# Reshaping a nanobody's interface with a NUDIX hydrolase

The nanobody covers a patch of strands and loops, with a helix at one side, on a NUDIX hydrolase from Halobacteriales. This surface offers exposed backbone, nonpolar side chains and scattered charges.

Target sequence: MSHSIWTPSPSGSTASRQRCRDGFHVRRGVKALVTTSDGSVLLIRERHADGTPFWTLPGGGVQHGESATGALEREVAEELQCTCVPGAARTAFPYVHCSRHRTASVYVVYDCALLTRPRPNGAHGVTAARWASPESLPSGTLPQVRAVVSEHVA

Starting nanobody: DVQLVESGGGLVQPGGSLRLSCAASGRSISSDTMGWFRQAPGKEREFVVAITGGGRTKDAVSLEGRFTISRDNAKNTVYLQINSLRPEDTAVYYCASFHPLYGIIYDSGNSLVYWGQGTLVTVSS

A model of the two together, with the target as the first chain:
């Protein structure tokens, strides 16, 4: 199930989205969908600005001049200290950052194979890594990530 | 199915070089991601080098560029050139063919990876 918040309404998250209605800077992003043969998915734990932990897929923003798959390789190396091979794009989801300079991100989710064992990198904001069953994702898993896992893993 | 057969292993002196071959049969590997892994006694299988179908190569940083993968699509074969051999390079070397759909390639039990039988490289001390 895709969630589109492409055209923010004044209702819903009005307080944080009122100033986002004038247009968005669109940031390209990538996420790695790493699955095992038994259907587990790799999640990483990060923290919001207020310190609240959350779980998401490995990945991040695409830098200027960088290919999408190159960005994914870099992000996995930074966040998990491991080498990977990106596969096919599976899906994409938007994420609106109204409180961050009217920024919306579009994350493309790629299949991804790990060549080396992942190790979470606290220096890059990753406080844990976990292999999670789609039926019992950790609390604090982002809703957009839950949707991706539900639709493409389980 | 693809079958992979490694060859070229043997006994070599420290500082020497070896070229390993991995001949594939059963189907073309020209668009496959191919890799070399190794397993020393009592250790987990570890990544050495890989080459994508597009020709991009990846290598383990800890090996300091001493290992080079190449592909000859006309012969349906990949090669591993090993230079400046050290005693710690002693291991069984495995060729692998895999799809980047998903997975934990570094785990030798992953059934989504096609493995050869391995070839032993021994670096004498």
């Amino acid at each position: 199930m895709s969630h589109s918040i492409w055209t923010p309404s004044p209702s819903g998250s009005t307080a944080s989205r009122q100033r986002c209605r004038d247009g968005f800077h669109v940031r390209r992003g990538v996420k790695a969908l790493v699955t095992t043969s038994d259907g587990s998915v790799l999640l990483i734990r990060e923290r919001h600005a207020d310190g609240t932990p959350f779980w998401t897929l490995p990945g991040g923003g695409v830098q200027h001049g960088e290919s999408a798959t190159g960005a994914l390789e870099r992000e996995v190396a930074e966040e998990l200290q491991c080498t990977c091979v990106p596969g096919a794009a599976r899906t994409a989801f938007p994420y609106v950052h109204c409180s961050r300079h009217r920024t919306a991100s579009v994350y493309v989710v790629y299949d991804c194979a790990l060549l080396t064992r992942p190790r979470p990198n606290g220096a890059h904001g990753v406080t844990a890594a976990r292999w999670a069953s789609p039926e019992s994702l950790p609390s604090g898993t982002l809703p957009q990530v839950r949707a991706v896992v539900s639709e493409h893993v389980a | 199915d693809v079958q992979l057969v490694e060859s070229g292993g043997g006994l070599v002196q420290p500082g020497g070089s070896l070229r390993l071959s991995c001949a594939a049969s059963g189907r073309s590997i020209s668009s496959d991601t191919m890799g070399w892994f190794r397993q020393a006694p009592g250790k987990e299988r570890e990544f050495v080098v890989a080459i994508t179908g597009g020709g991009r190569t990846k290598d383990a940083v800890s090996l300091e560029g001493r290992f080079t993968i190449s592909r000859d699509n006309a012969k349906n074969t990949v090669y591993l050139q090993i230079n400046s051999l050290r005693p710690e390079d002693t291991a069984v070397y495995y060729c692998a063919s895999f799809h980047p759909l998903y997975g934990i390639i570094y785990d030798s039990g992953n059934s989504l990876v096609y493995w050869g039988q391995g070839t032993l490289v021994t670096v004498s001390s």

Numbering runs sequentially along each chain and follows no antibody scheme. All structures and binding effects here are computed predictions, not measurements.

At the start, the binder's CDR3 loop lies against target residues Thr35, Thr36, Gly87, Trp131 and the stretch from Ala113 to Pro118. CDR2 reaches the target's helix at Glu73, and the framework meets its Leu115, Thr116 and Arg117. Each design is built from, and compared with, the best so far, called the working design.

## The Leu115 stretch and the Val85 strand

When Y102N + I105F + Y106E is modeled, the complex is greatly destabilized. Beforehand, binder Tyr102 only grazes the target, while Ile105 and Tyr106 together cover the target's Ala113 through Pro118. The variant has no reliable pose, so blame cannot be apportioned among the swaps. The starting sequence remains the working design.

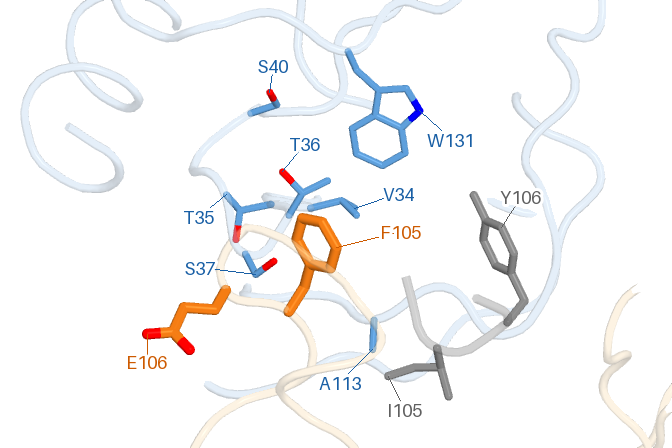
I105F + Y106E laid onto the earlier pose near target Thr35, Thr36, Ala113 and Trp131, with old side chains gray, new ones orange and target residues blue. Each close-up shows one of several predicted models, with close polar atoms joined by dashes; a bond that most other predictions lack is treated as absent in the text.

Variant T33Y is predicted to be an improved binder. In CDR1, Thr33 hardly reaches the target's Val85, whereas tyrosine rests against it, probably burying more nonpolar surface. Binder Lys58 also shifts its packing from target Val85 to Thr83. T33Y joins the working design.

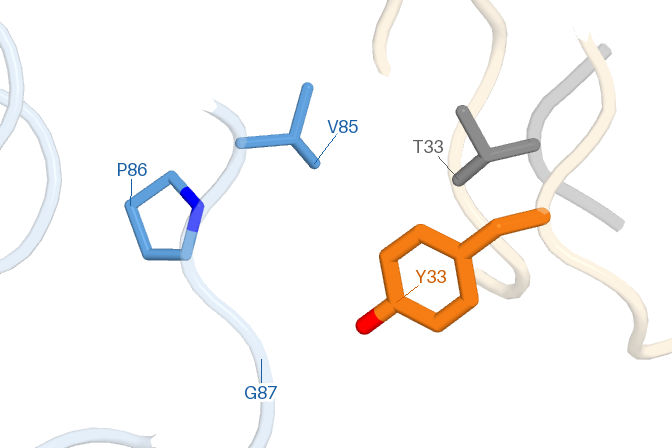
T33Y beside target Val85, Pro86 and Gly87.

The I105F variant is expected to associate far less readily than the working design. Binder Ile105 fits against target Ala113 and Leu115 while hydrogen bonding, backbone to backbone, with Leu114. Phenylalanine yields no dependable pose. Its larger, flat ring may not fit where the backbones must lie so close.

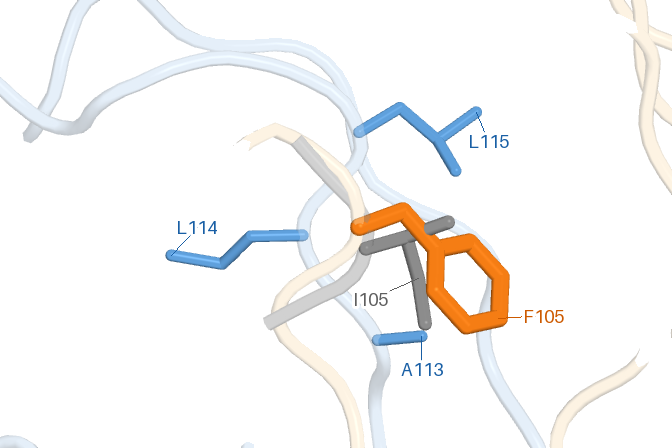
I105F with target Ala113, Leu114 and Leu115.

Y33D makes predicted binding much weaker. The swap removes the ring that covers target Val85, and the binder can no longer be placed with confidence. A short, charged side chain is plausibly a poor neighbor for valine, which offers nothing in return for the water a carboxylate must shed. Tyr33 stays.

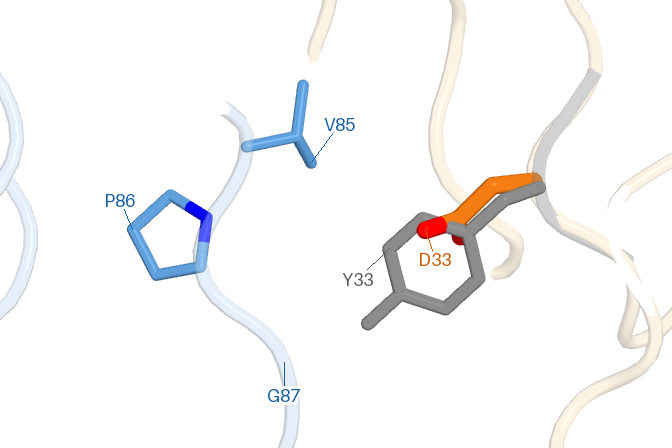
Y33D laid onto the earlier pose, by target Val85, Pro86 and Gly87.

## CDR3 along the target's strands

When P100M is modeled, the complex is strongly destabilized. Binder Pro100 nestles against target Gly87, Asp111 and Cys112, but methionine finds no lasting contact, and binder Phe47 loses target Thr116. New contacts from binder Tyr102 to target Ser37 and binder Asp107 to target Arg117 do not compensate. Proline probably supplies both a compact fit and a constraint on the loop's shape.

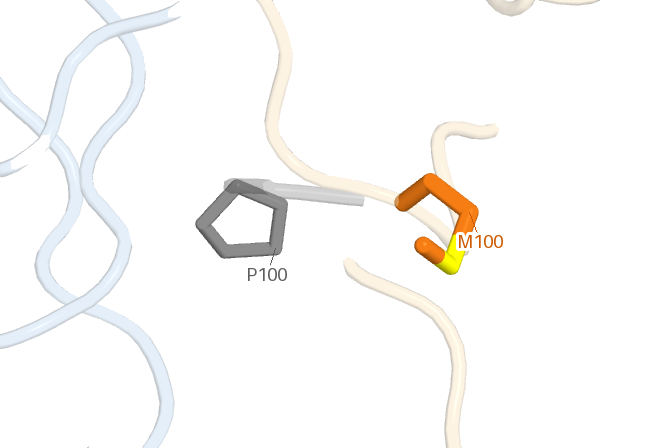
P100M with the old binder laid onto the new pose, and no target residue near enough to draw.

Variant F98V is predicted to be a badly compromised binder. Binder Phe98 leans on target Leu115, and with valine no trustworthy pose emerges. Both side chains are nonpolar, so the likely issue is reach or shape: hydrophobicity alone does not make residues interchangeable.

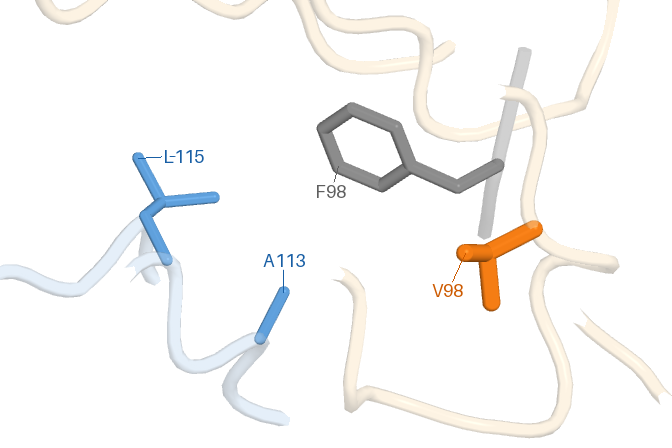
F98V beside target Ala113 and Leu115.

The S111G variant is expected to associate about as readily as the working design. Binder Ser111 only brushes target Ser37, and glycine makes no persistent contact, so there seems little to lose here. The swap is not kept.

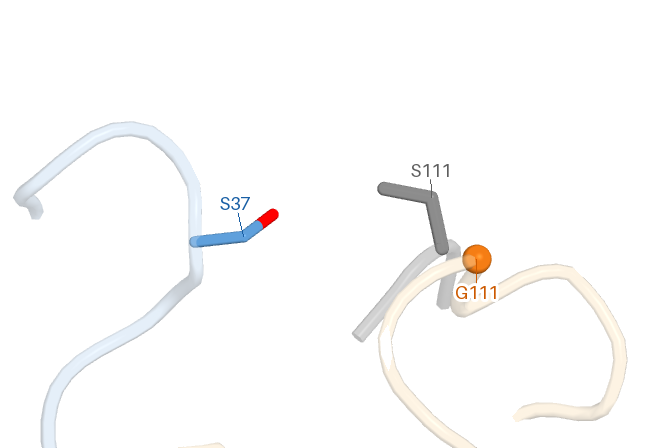
S111G near target Ser37.

G103D + Y106D + L112M makes computed binding far weaker. In the working design, Gly103 pairs its backbone with target Thr35 and Leu114, Tyr106 lies along target Leu114 through Pro118, and Leu112 touches target Ser37. The variant's pose is uncertain. Acids at closely packed positions are plausible culprits, though this design isolates no single swap.

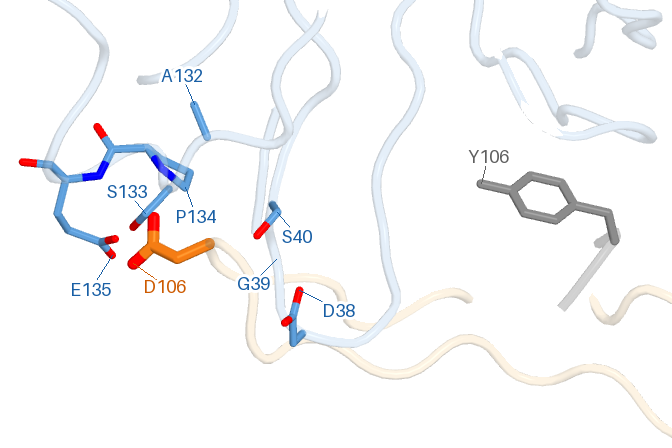
Y106D, from the variant laid onto the earlier pose, with target Asp38 to Ser40 and Ala132 to Glu135.

When G103R is modeled, the complex is severely destabilized. With no convincing pose, the backbone hydrogen bonds from this position to target Thr35 and Leu114 can no longer be traced. Glycine takes little room and adopts backbone angles that other residues resist, and either property could explain its value here.

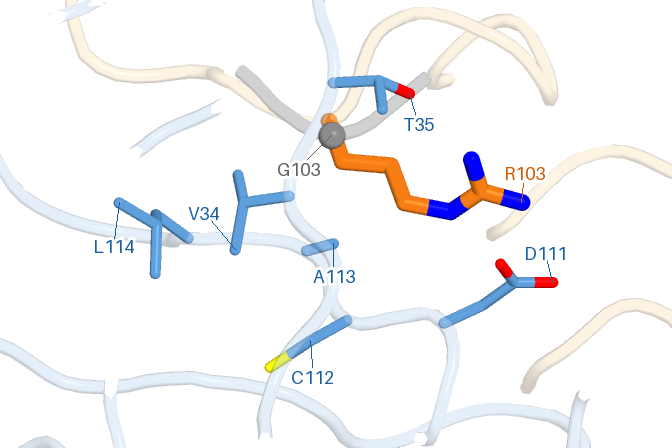
G103R among target Val34, Thr35 and Asp111 to Leu114.

## The charges at target Asp111 and Glu73

Variant L101R behaves as an improved binder in the predictions. Like leucine, the arginine has a backbone hydrogen bond to target Thr35, and it adds packing and a salt bridge with target Asp111. It also approaches the like charge of target Arg90, but the attraction apparently outweighs that cost. The working design now carries T33Y + L101R.

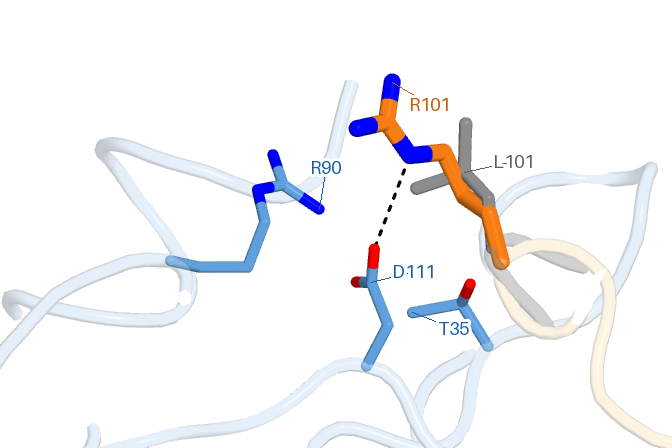
L101R with target Thr35, Arg90 and Asp111.

The R56K variant is predicted to associate about as readily as the working design. In CDR2, Arg56 forms a salt bridge with target Glu73, while lysine only skims Glu73 and Thr69. The contacts do not explain why losing that bridge costs so little. Arg56 is retained.

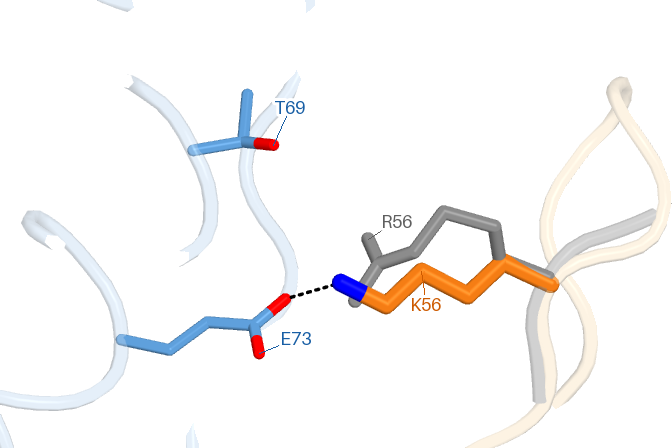
R56K near target Thr69 and Glu73.

## The CDR3 and CDR1 face

Y33R + Y102F + Y106E makes predicted binding much weaker. The swaps replace the rings covering target Val85 and Leu114 through Pro118 with charged groups, and no reliable pose remains. Binder Tyr102 merely grazes target Thr35 and Ser37, so the other swaps are likelier causes, though their effects cannot be separated.

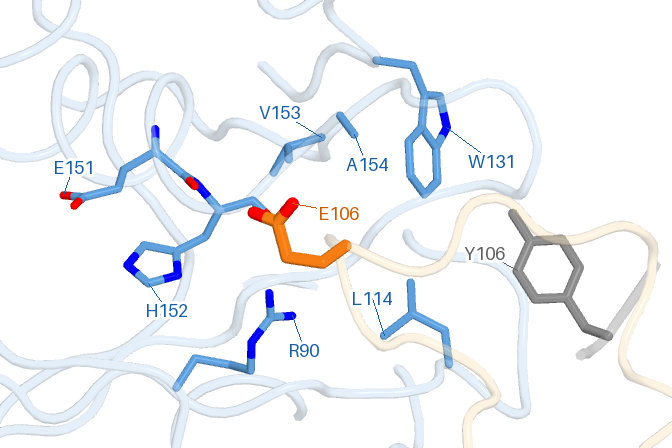
Y106E, from the variant laid onto the earlier pose, with target Arg90, Leu114, Trp131 and Glu151 to Ala154.

When F98Y + R101N + G103S is modeled, the complex is greatly destabilized. This design adds a hydroxyl to the ring against target Ala113 and Leu115, removes the charge paired with target Asp111, and puts a side chain on the backbone-pairing glycine. Any of these could matter, and the pose is too uncertain to say which.

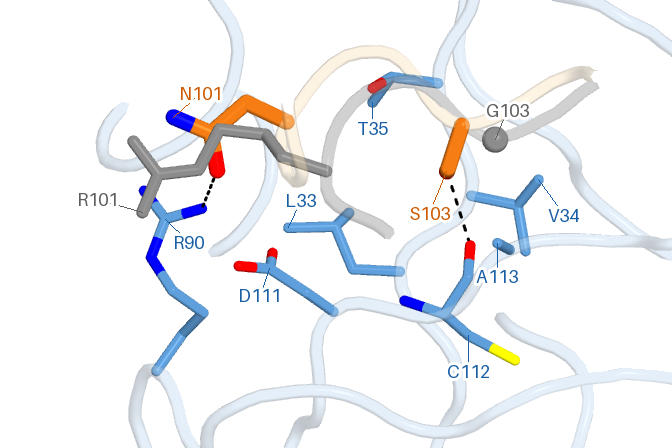
R101N + G103S near target Thr35, Arg90 and Asp111 to Ala113.

Variant Y102L + Y106F + L112E is predicted to be a compromised binder. Yet phenylalanine covers the same target stretch as tyrosine, binder position 102 remains marginal, and binder Glu112 still touches target Ser37. These similar contacts leave the loss unexplained, and the working design stands.

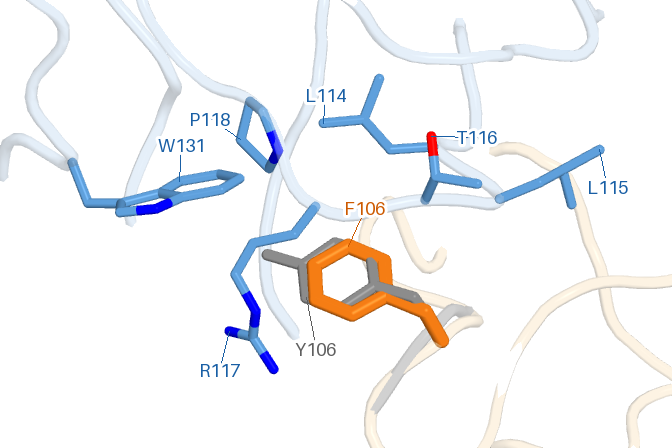
Y106F with target Leu114 to Pro118 and Trp131.

The P100D + G103S + I104F variant is expected to associate far less readily than the working design. It alters the proline against target Gly87, the glycine bonded to target Thr35 and Leu114, and the isoleucine against target Thr36 and Trp131. No dependable pose results. The loss agrees with the single swaps at binder positions 100 and 103, so it says little about I104F itself.

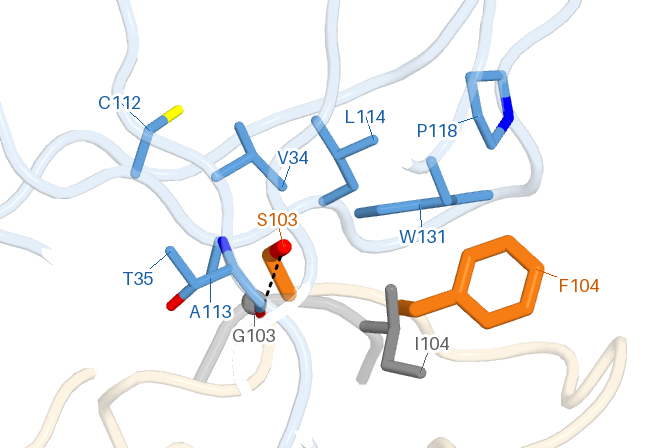
G103S + I104F near target Thr35, Leu114, Pro118 and Trp131.

Y33D, now made with binder Arg101 present, again makes computed binding far weaker. The ring against target Val85 is gone and the binder's placement is unresolved. The salt bridge gained elsewhere apparently cannot offset an aspartate here.

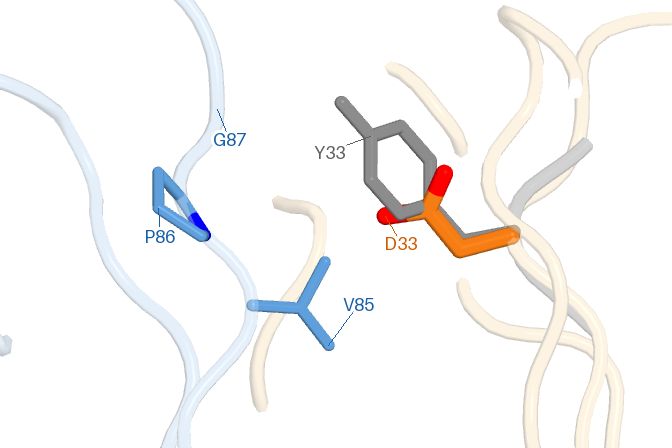
Y33D overlaid on the earlier pose, with target Val85, Pro86 and Gly87.

## CDR2 by the helix, and the CDR3 loop

When K58Y + S111K + L112R is modeled, the complex is stabilized. Binder Lys58 touches target Thr83 and forms a salt bridge with Glu73; tyrosine instead hydrogen bonds to Glu73 and lies against both it and Val85. Binder position 111 still has no steady contact, and Arg112 touches target Ser37 more lightly than leucine does. Elsewhere, binder Ile105 gains packing with target Leu114, while binder Phe47 loses target Thr83. Tyrosine seems suited to a spot where an acid adjoins a nonpolar side chain, but the gain belongs to the swaps as a group, and all enter the working design.

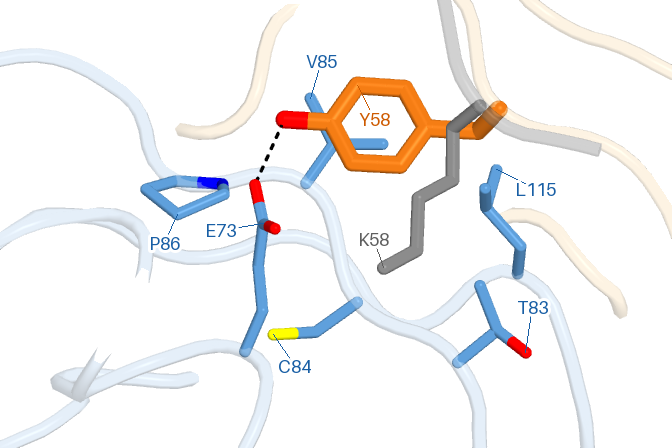
K58Y with target Glu73, Thr83 to Pro86 and Leu115.

Variant Y58M + P100G + G103T is predicted to be a severely compromised binder. Methionine keeps target Val85 but loses Glu73, and Gly100 only skims the surface that proline fills. Thr103 retains the backbone bond to target Thr35 but trades the one to Leu114 for packing. Nearby, binder Arg101 loses its bond to target Thr35, and binder Ile104 leaves target Thr36 and Trp131, suggesting a displaced loop. New contacts from binder Tyr33, Phe47 and Phe98 to target Pro86, Thr83 and Val85, respectively, do not rescue the design.

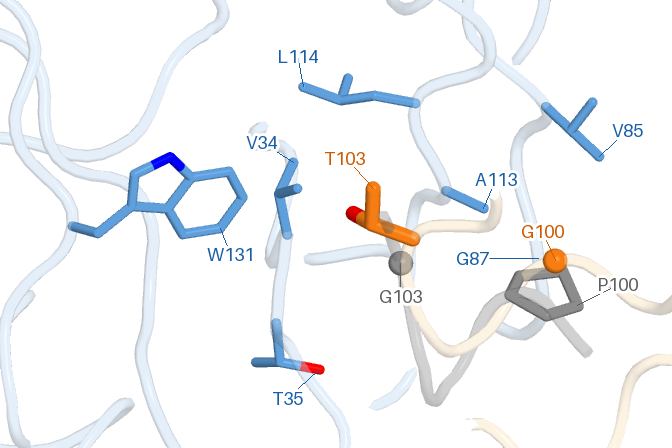
P100G + G103T near target Thr35, Val85, Gly87, Ala113 and Leu114.

## The interface as a whole

The best design overall carries T33Y + K58Y + L101R + S111K + L112R. It is predicted to bind far better than the starting nanobody, and its interface is modeled with confidence.

Final nanobody: DVQLVESGGGLVQPGGSLRLSCAASGRSISSDYMGWFRQAPGKEREFVVAITGGGRTYDAVSLEGRFTISRDNAKNTVYLQINSLRPEDTAVYYCASFHPRYGIIYDSGNKRVYWGQGTLVTVSS

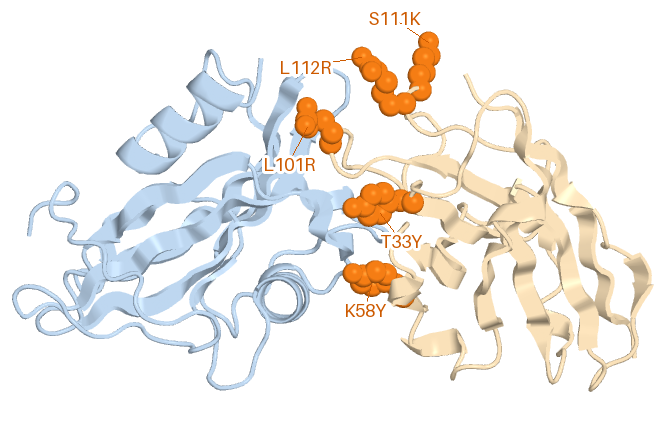
The whole final complex, with the target pale blue, the binder pale orange and side chains that differ from the start as orange spheres.

The predictions favor a CDR3 that lies close along the target's strands, with binder Gly103 and Ile105 supplying backbone hydrogen bonds. Single swaps support keeping the binder's aromatic Phe98, rigid Pro100, tiny Gly103 and branched Ile105. Its Ile104 and Tyr106 extend the nonpolar cover over target Trp131 and Leu114 through Pro118, though neither is varied alone. The framework adds Phe47 against target Leu115 and Glu44 opposite target Arg117, both untested.

Around that core, the predictions favor a tyrosine ring at binder position 33 to cover target Val85, and an arginine at 101 to meet target Asp111. Tyrosine at 58, spanning target Glu73 and Val85, is favored in company with binder Lys111 and Arg112. Binder position 56 accepts either arginine or lysine, and 111 appears tolerant.

They disfavor an acid at binder position 33, a small valine at 98, a bulky ring at 105, and replacing Pro100 or Gly103. Every design with an acid at 106 also fares poorly, though always alongside other swaps. Against this target, predicted gains come from leaving the close backbone fit intact and matching the chemistry at its edges.